The target was a DUF6883 domain-containing protein from Cyanophyceae, and the sequence used may represent just one domain of it. Its binding site combined a patch of strands, bearing hydrophobic and aromatic side chains, with lysines and a tyrosine in helices and several loop residues. The binder was a nanobody, numbered sequentially along its chain. All structures and outcomes were computed, and none was tested by experiment.

Target sequence: MKLPYGDQADVKQITDKLQTYSLSLTHPNGKHKARLFRAKLGITINNQDFLITKLREVAAHYKNFELTNSDQYGERYVAVFPMTTTVGTAQILSAWIIRPGETYPRLTSVYPIRN

Starting nanobody: QVQLVESGGGLVQPGGSLRLSCAASGSTFSDKFMGWYRQAPGKQRELVAHIDSDGNTYYADSVKGRFTISRDNAKNTVYLQMNSLKPEDTAVYYCNELIDPGGGDFDPEDIFVLSWGQGTQVTVSS

The starting design made most of its contacts through CDR3. Its Ile99 and Phe112 packed against the target's strands, while its Asp100 and Glu109 formed salt bridges with target Lys33 and Arg99, respectively. Each mutant was built from, and compared with, the best design so far, called the parent sequence.

The Asp100Gly, Gly103Gln mutant was predicted to bind worse and was dropped. In the binder's CDR3, Asp100 had paired with target Lys33, hydrogen-bonded to Tyr21 and Ser109, and packed on Tyr111. Glycine only grazed Tyr21, and the new packing of Gln103 on target Pro28 apparently did not compensate.

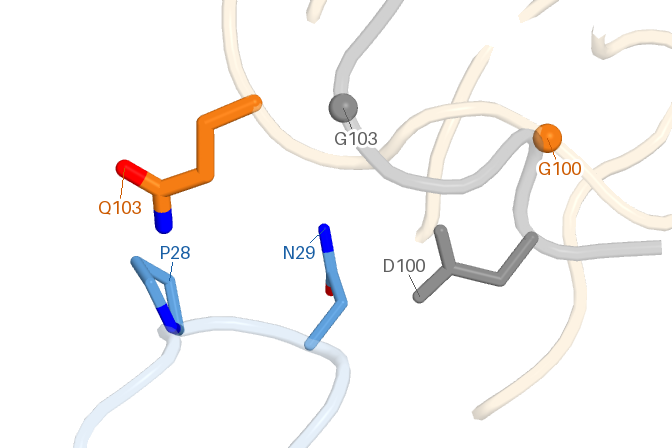
Asp100Gly and Gly103Gln near target Pro28 and Asn29, with the old binder laid onto the new pose, old side chains gray, new ones orange and target residues blue. Throughout, dashed lines are the polar contacts of just the one model drawn; the discussion ignores those that don't recur across predictions.

Bearing Asp100Thr alone, the binder was predicted to bind less strongly. Threonine merely brushed target Tyr21 and Lys33, although binder Pro101 gained a backbone hydrogen bond to Tyr21. A neutral hydroxyl cannot form a salt bridge, which suggested that negative charge near Lys33 mattered.

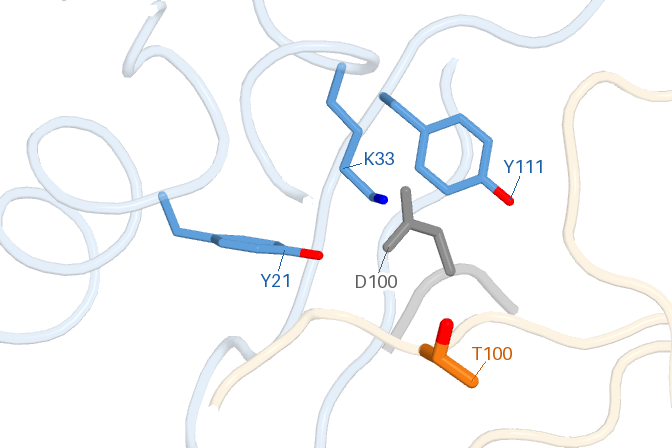
Asp100Thr with target Tyr21, Lys33 and Tyr111.

The Pro101Asp, Gly103Gln mutant performed worse than the parent sequence in the prediction. These CDR3 positions hardly touched the target before or after, and binder Gly102 gained a backbone hydrogen bond to target Tyr21. The contacts did not explain the decline.

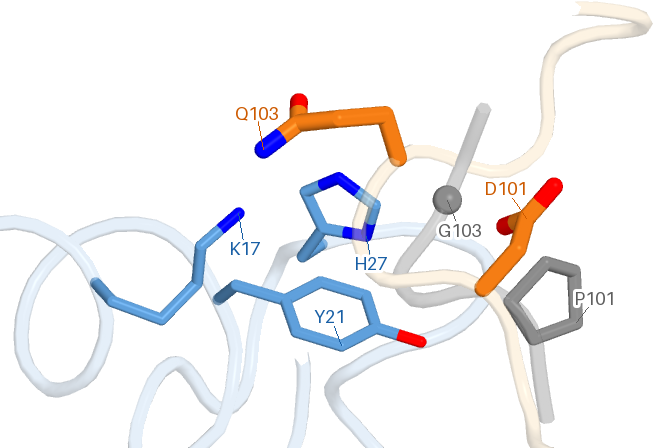
Gly103Gln and Pro101Asp with target Lys17, Tyr21 and His27.

With Asp31Glu and Phe112Ile, predicted binding weakened, and no reliable pose emerged. Binder Asp31, in CDR1, had formed a salt bridge with target Arg114, while Phe112 had rested on target Arg76, Val78, Ala95, Trp96, Ile97 and Thr108. Isoleucine may have filled that surface less well than a flat ring, but the mutations were not separated.

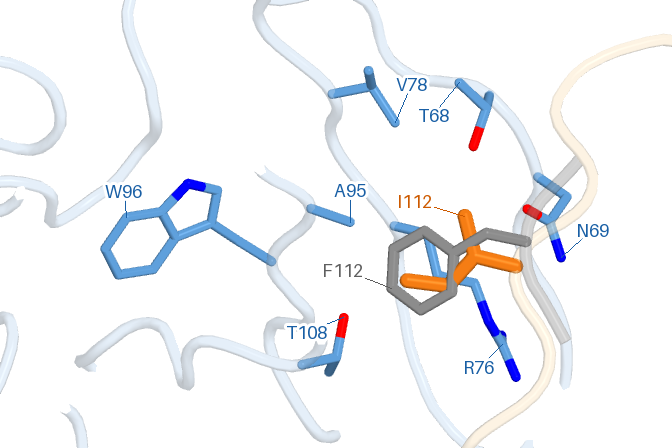
Phe112Ile with target Arg76, Val78, Ala95 and Trp96.

The Asp31Tyr, Phe112Tyr mutant was discarded, with far worse predicted binding and an uncertain pose. It removed the charge that had paired with target Arg114 and added a hydroxyl to a ring in largely nonpolar surroundings. Either could have been costly.

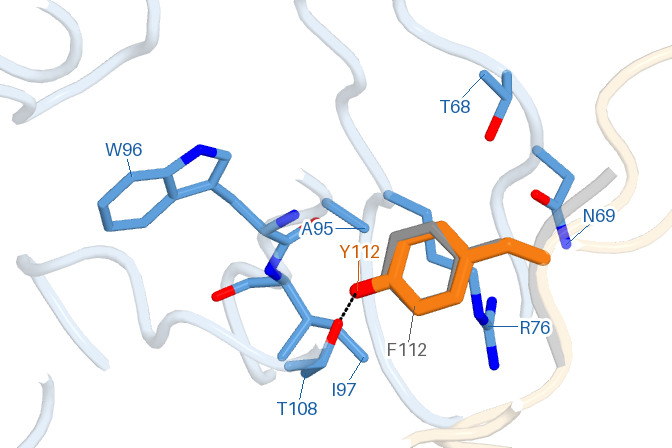
Phe112Tyr with target Arg76, Ala95, Trp96 and Ile97.

Carrying Gly102Phe and Glu109Val, the binder was expected to bind far less strongly and could not be placed with confidence. Its Glu109 had packed on target Tyr73 and Ile97 and paired with Arg99, a charge interaction unavailable to valine. Phenylalanine also added bulk where Gly102 had skimmed target Lys17 and Tyr21.

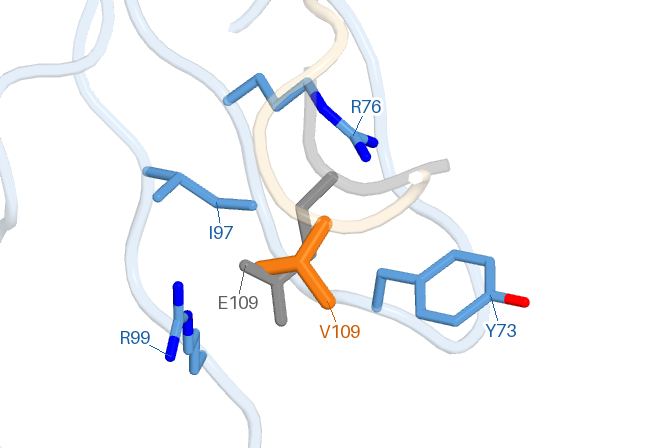
Glu109Val with target Tyr73, Arg76, Ile97 and Arg99.

The Phe112Asn, Leu114Phe mutant fell below the parent sequence in predicted binding, without a dependable pose. Small, polar asparagine was probably a poor substitute for the binder's ring, though the enlargement of its Leu114, which had packed on target Leu93, could also have contributed.

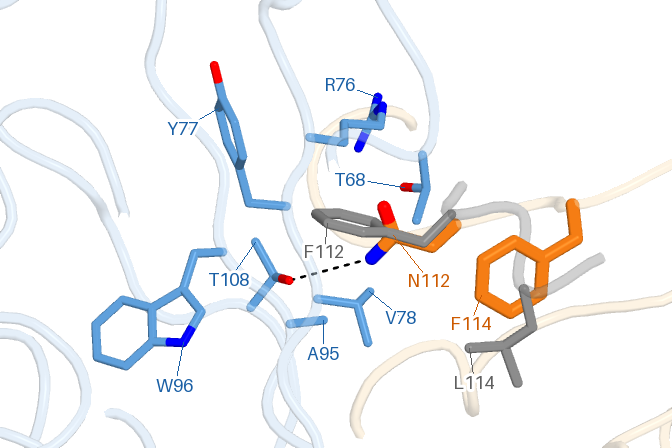
Phe112Asn and Leu114Phe with target Arg76, Val78, Ala95 and Trp96.

For Ile99Tyr with Phe112Tyr, the prediction was weaker binding. Binder Ile99 had packed on target Val78, Leu93, Ala95 and Tyr111, but tyrosine kept only Tyr111, while binder Tyr112 settled on Val78, Leu93 and Ala95. In this shifted pose, the binder's framework Tyr37 gained hydrogen bonds to target Asn69 and Asp71, but its Asp100 lost contact with target Ser109 and Tyr111.

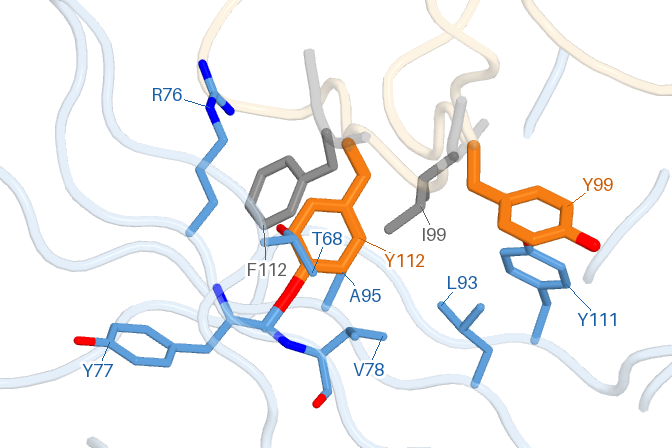
Phe112Tyr and Ile99Tyr with target Val78, Leu93, Ala95 and Tyr111.

The Gly103Phe, Glu109Met mutant was predicted to bind far worse and was set aside. No trustworthy pose was found. Methionine could imitate glutamate's length but not its charge toward target Arg99, and phenylalanine may have restricted the binder's loop where Gly103 had brushed target Tyr21 and His27.

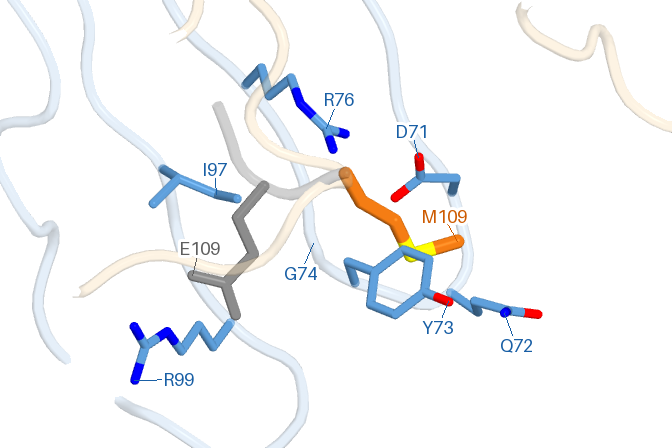
Glu109Met with target Tyr73, Ile97 and Arg99, the mutant laid onto the earlier design's pose.

With Ile99Tyr by itself, the binder was modelled as binding less strongly, and its placement was uncertain. The large ring may have been hard to accommodate where isoleucine had lain against target Val78, Leu93, Ala95 and Tyr111.

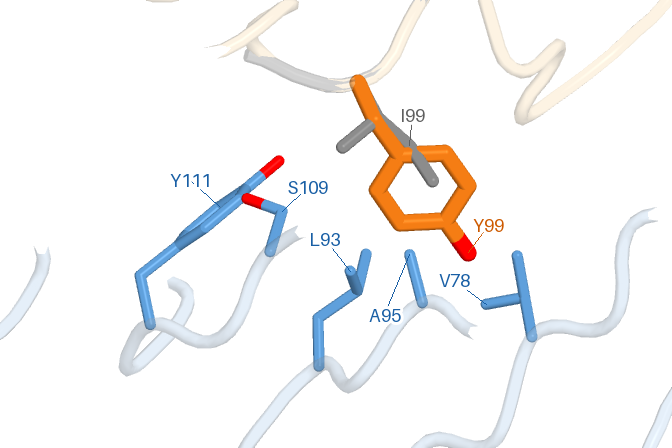
Ile99Tyr with target Val78, Leu93, Ala95 and Tyr111, the mutant laid onto the earlier design's pose.

The Asp100Ile, Gly103Asn mutant did worse than the parent sequence in the computation and gave no convincing pose. Isoleucine left the loop without the carboxylate that had met target Lys33 and Tyr21, a plausible cause, although the effect of Asn103 was not isolated.

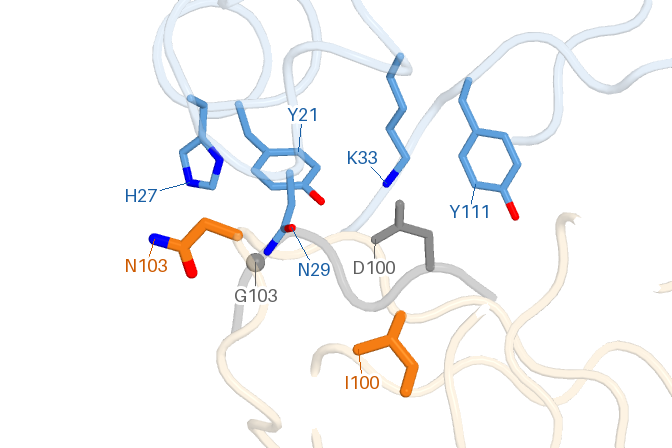
Asp100Ile and Gly103Asn with target Tyr21, His27 and Lys33, the mutant laid onto the earlier design's pose.

The mutation Ile99Pro weakened predicted binding and left the pose unresolved. Proline restricts the backbone and lacks an amide hydrogen, so it may have distorted CDR3 beside the target's hydrophobic patch.

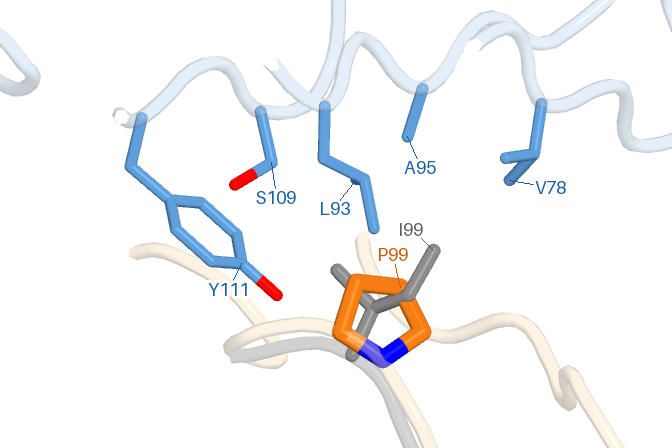
Ile99Pro with target Val78, Leu93, Ala95 and Tyr111.

The Glu109Leu, Phe112Trp mutant was rejected, with much poorer predicted binding and no reliable pose. Leucine could not pair with target Arg99, and tryptophan may have been too large for the space beside target Arg76 and Val78. Their separate effects were unknown.

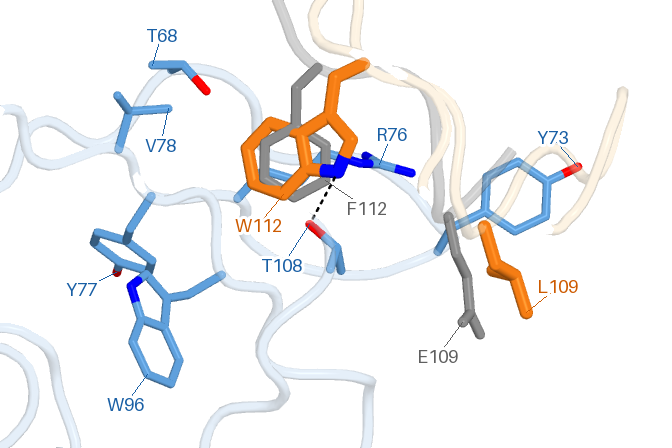
Phe112Trp and Glu109Leu with target Tyr73, Arg76, Val78 and Trp96.

Bearing Asp100Gly and Pro101Asp, the binder was predicted to bind more strongly, and it became the parent sequence. Its Gly100 made a backbone hydrogen bond to target Tyr111. Its Asp101, replacing a proline that had only grazed target Thr108, packed on Tyr21 and Tyr111 and hydrogen-bonded to Ser109. As the pose shifted, binder Asp110 gained a salt bridge with target Lys17, and binder Asp31 lost its bridge with target Arg114.

Each mutation had fared worse when paired with Gly103Gln. Together they moved the aspartate one place along the loop, perhaps with glycine supplying the flexibility to position it, though Gln103 may itself have harmed the earlier mutants.

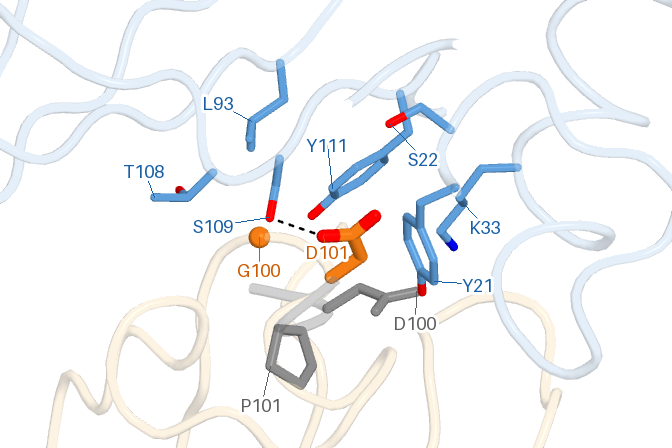
Asp100Gly and Pro101Asp with target Tyr21, Lys33, Ser109 and Tyr111.

The Ile99Gly mutant outperformed this parent sequence in the prediction and replaced it. Binder Ile99 had packed on target Val78 and Leu93, whereas glycine only brushed Tyr111. The pose shifted again: binder Tyr37 gained hydrogen bonds to target Asn69 and Asp71, while some CDR2 contacts were lost. Tyr37 had made these bonds in the weaker Ile99Tyr, Phe112Tyr mutant too, so they were not sufficient alone. Glycine probably let the remodelled loop settle in a way that bulk or rigidity would hinder, although tyrosine and proline had been tried only in the starting design.

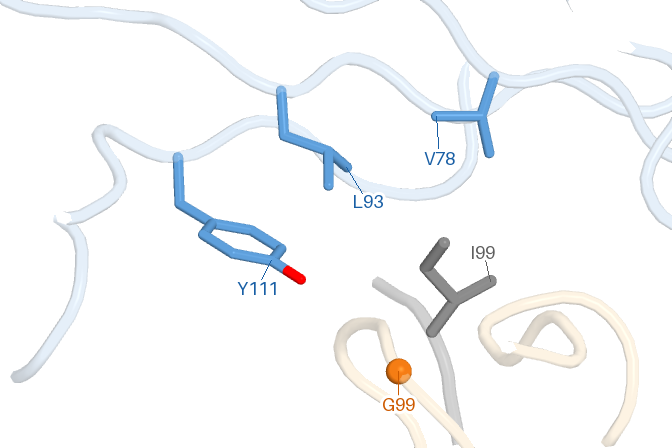
Ile99Gly with target Val78, Leu93 and Tyr111.

With Phe33Gln and Asp110His, predicted binding improved, and both mutations were carried forward. Binder position 33, in CDR1, made no lasting target contact before or after. His110 exchanged aspartate's salt bridge with target Lys17 for a hydrogen bond and packed on Thr108. Binder Phe112 gained packing on target Arg76, though binder Asp101 and Glu109 lost backbone hydrogen bonds. Better packing may have outweighed these losses, but neither mutation was tried alone.

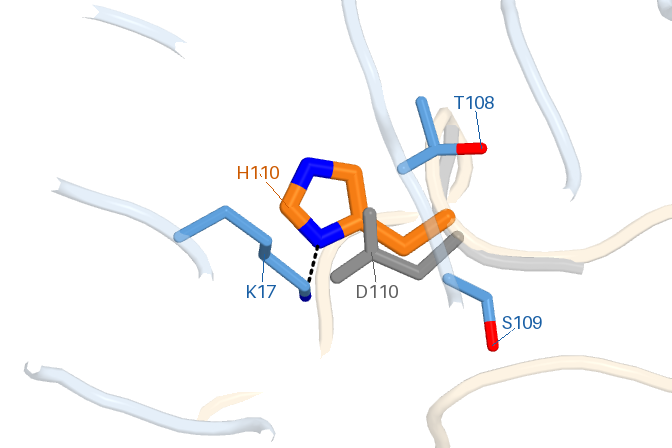
Asp110His with target Lys17, Thr108 and Ser109.

The Gly100Arg, Gly102Ser mutant was predicted to bind far worse and was not kept. Serine preserved the backbone hydrogen bond to target Tyr21. Arginine traded glycine's backbone bond to target Lys33 for contacts with Tyr111 and brought positive charge close to target Arg114. Binder Asp101 also lost its salt bridge with target Lys17 and its hydrogen bond to Ser109. Repulsion and a displaced aspartate probably outweighed gains elsewhere, including binder Asp31's restored bridge to Arg114.

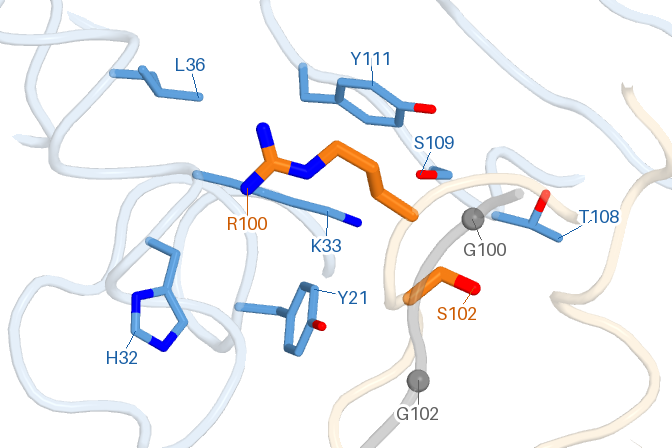
Gly100Arg and Gly102Ser with target Tyr21, Lys33, Ser109 and Tyr111.

Carrying Ile111Asp and Phe112Tyr, the binder was expected to bind much less strongly, and its pose was uncertain. Its Ile111 had only grazed target Arg76, while Phe112 had packed on target Arg76, Val78, Leu93 and Ala95. The new charge or the added hydroxyl may have disturbed this largely hydrophobic contact.

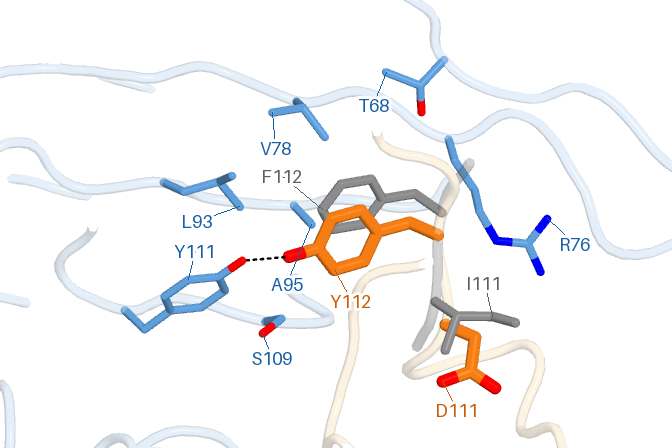
Phe112Tyr and Ile111Asp with target Arg76, Val78, Leu93 and Ala95.

The best design overall carried Phe33Gln, Ile99Gly, Asp100Gly, Pro101Asp and Asp110His. It was predicted to bind far better than the starting nanobody, with a confidently modelled interface.

Final sequence: QVQLVESGGGLVQPGGSLRLSCAASGSTFSDKQMGWYRQAPGKQRELVAHIDSDGNTYYADSVKGRFTISRDNAKNTVYLQMNSLKPEDTAVYYCNELGGDGGGDFDPEHIFVLSWGQGTQVTVSS

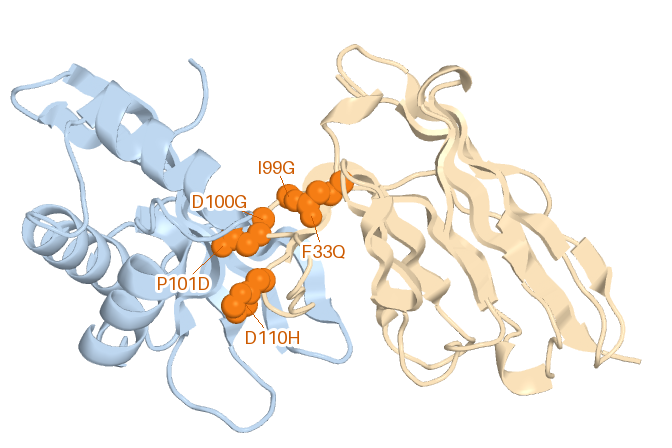
The final complex, with the target pale blue, the binder pale orange and side chains differing from the start as orange spheres.

The predictions favored a binder with phenylalanine at 112 against target Arg76, Val78, Leu93 and Ala95, and glutamate at 109 reaching target Arg99 across Tyr73 and Ile97. Every mutant that replaced either fared worse, though always with another mutation present. They also favored an aspartate near the target's lysines, best placed at binder position 101, where it finally paired with Lys17 and Lys33, flanked by glycines at 99, 100 and 102. Binder His110 against target Lys17 and Thr108, and binder Tyr37 and Val113 hydrogen-bonded to target Asn69, supported this core. The changes to avoid, on these predictions, were tyrosine or proline at binder position 99, loss of the loop's aspartate without a replacement, positive charge at 100 and, less certainly, larger side chains at 102 and 103.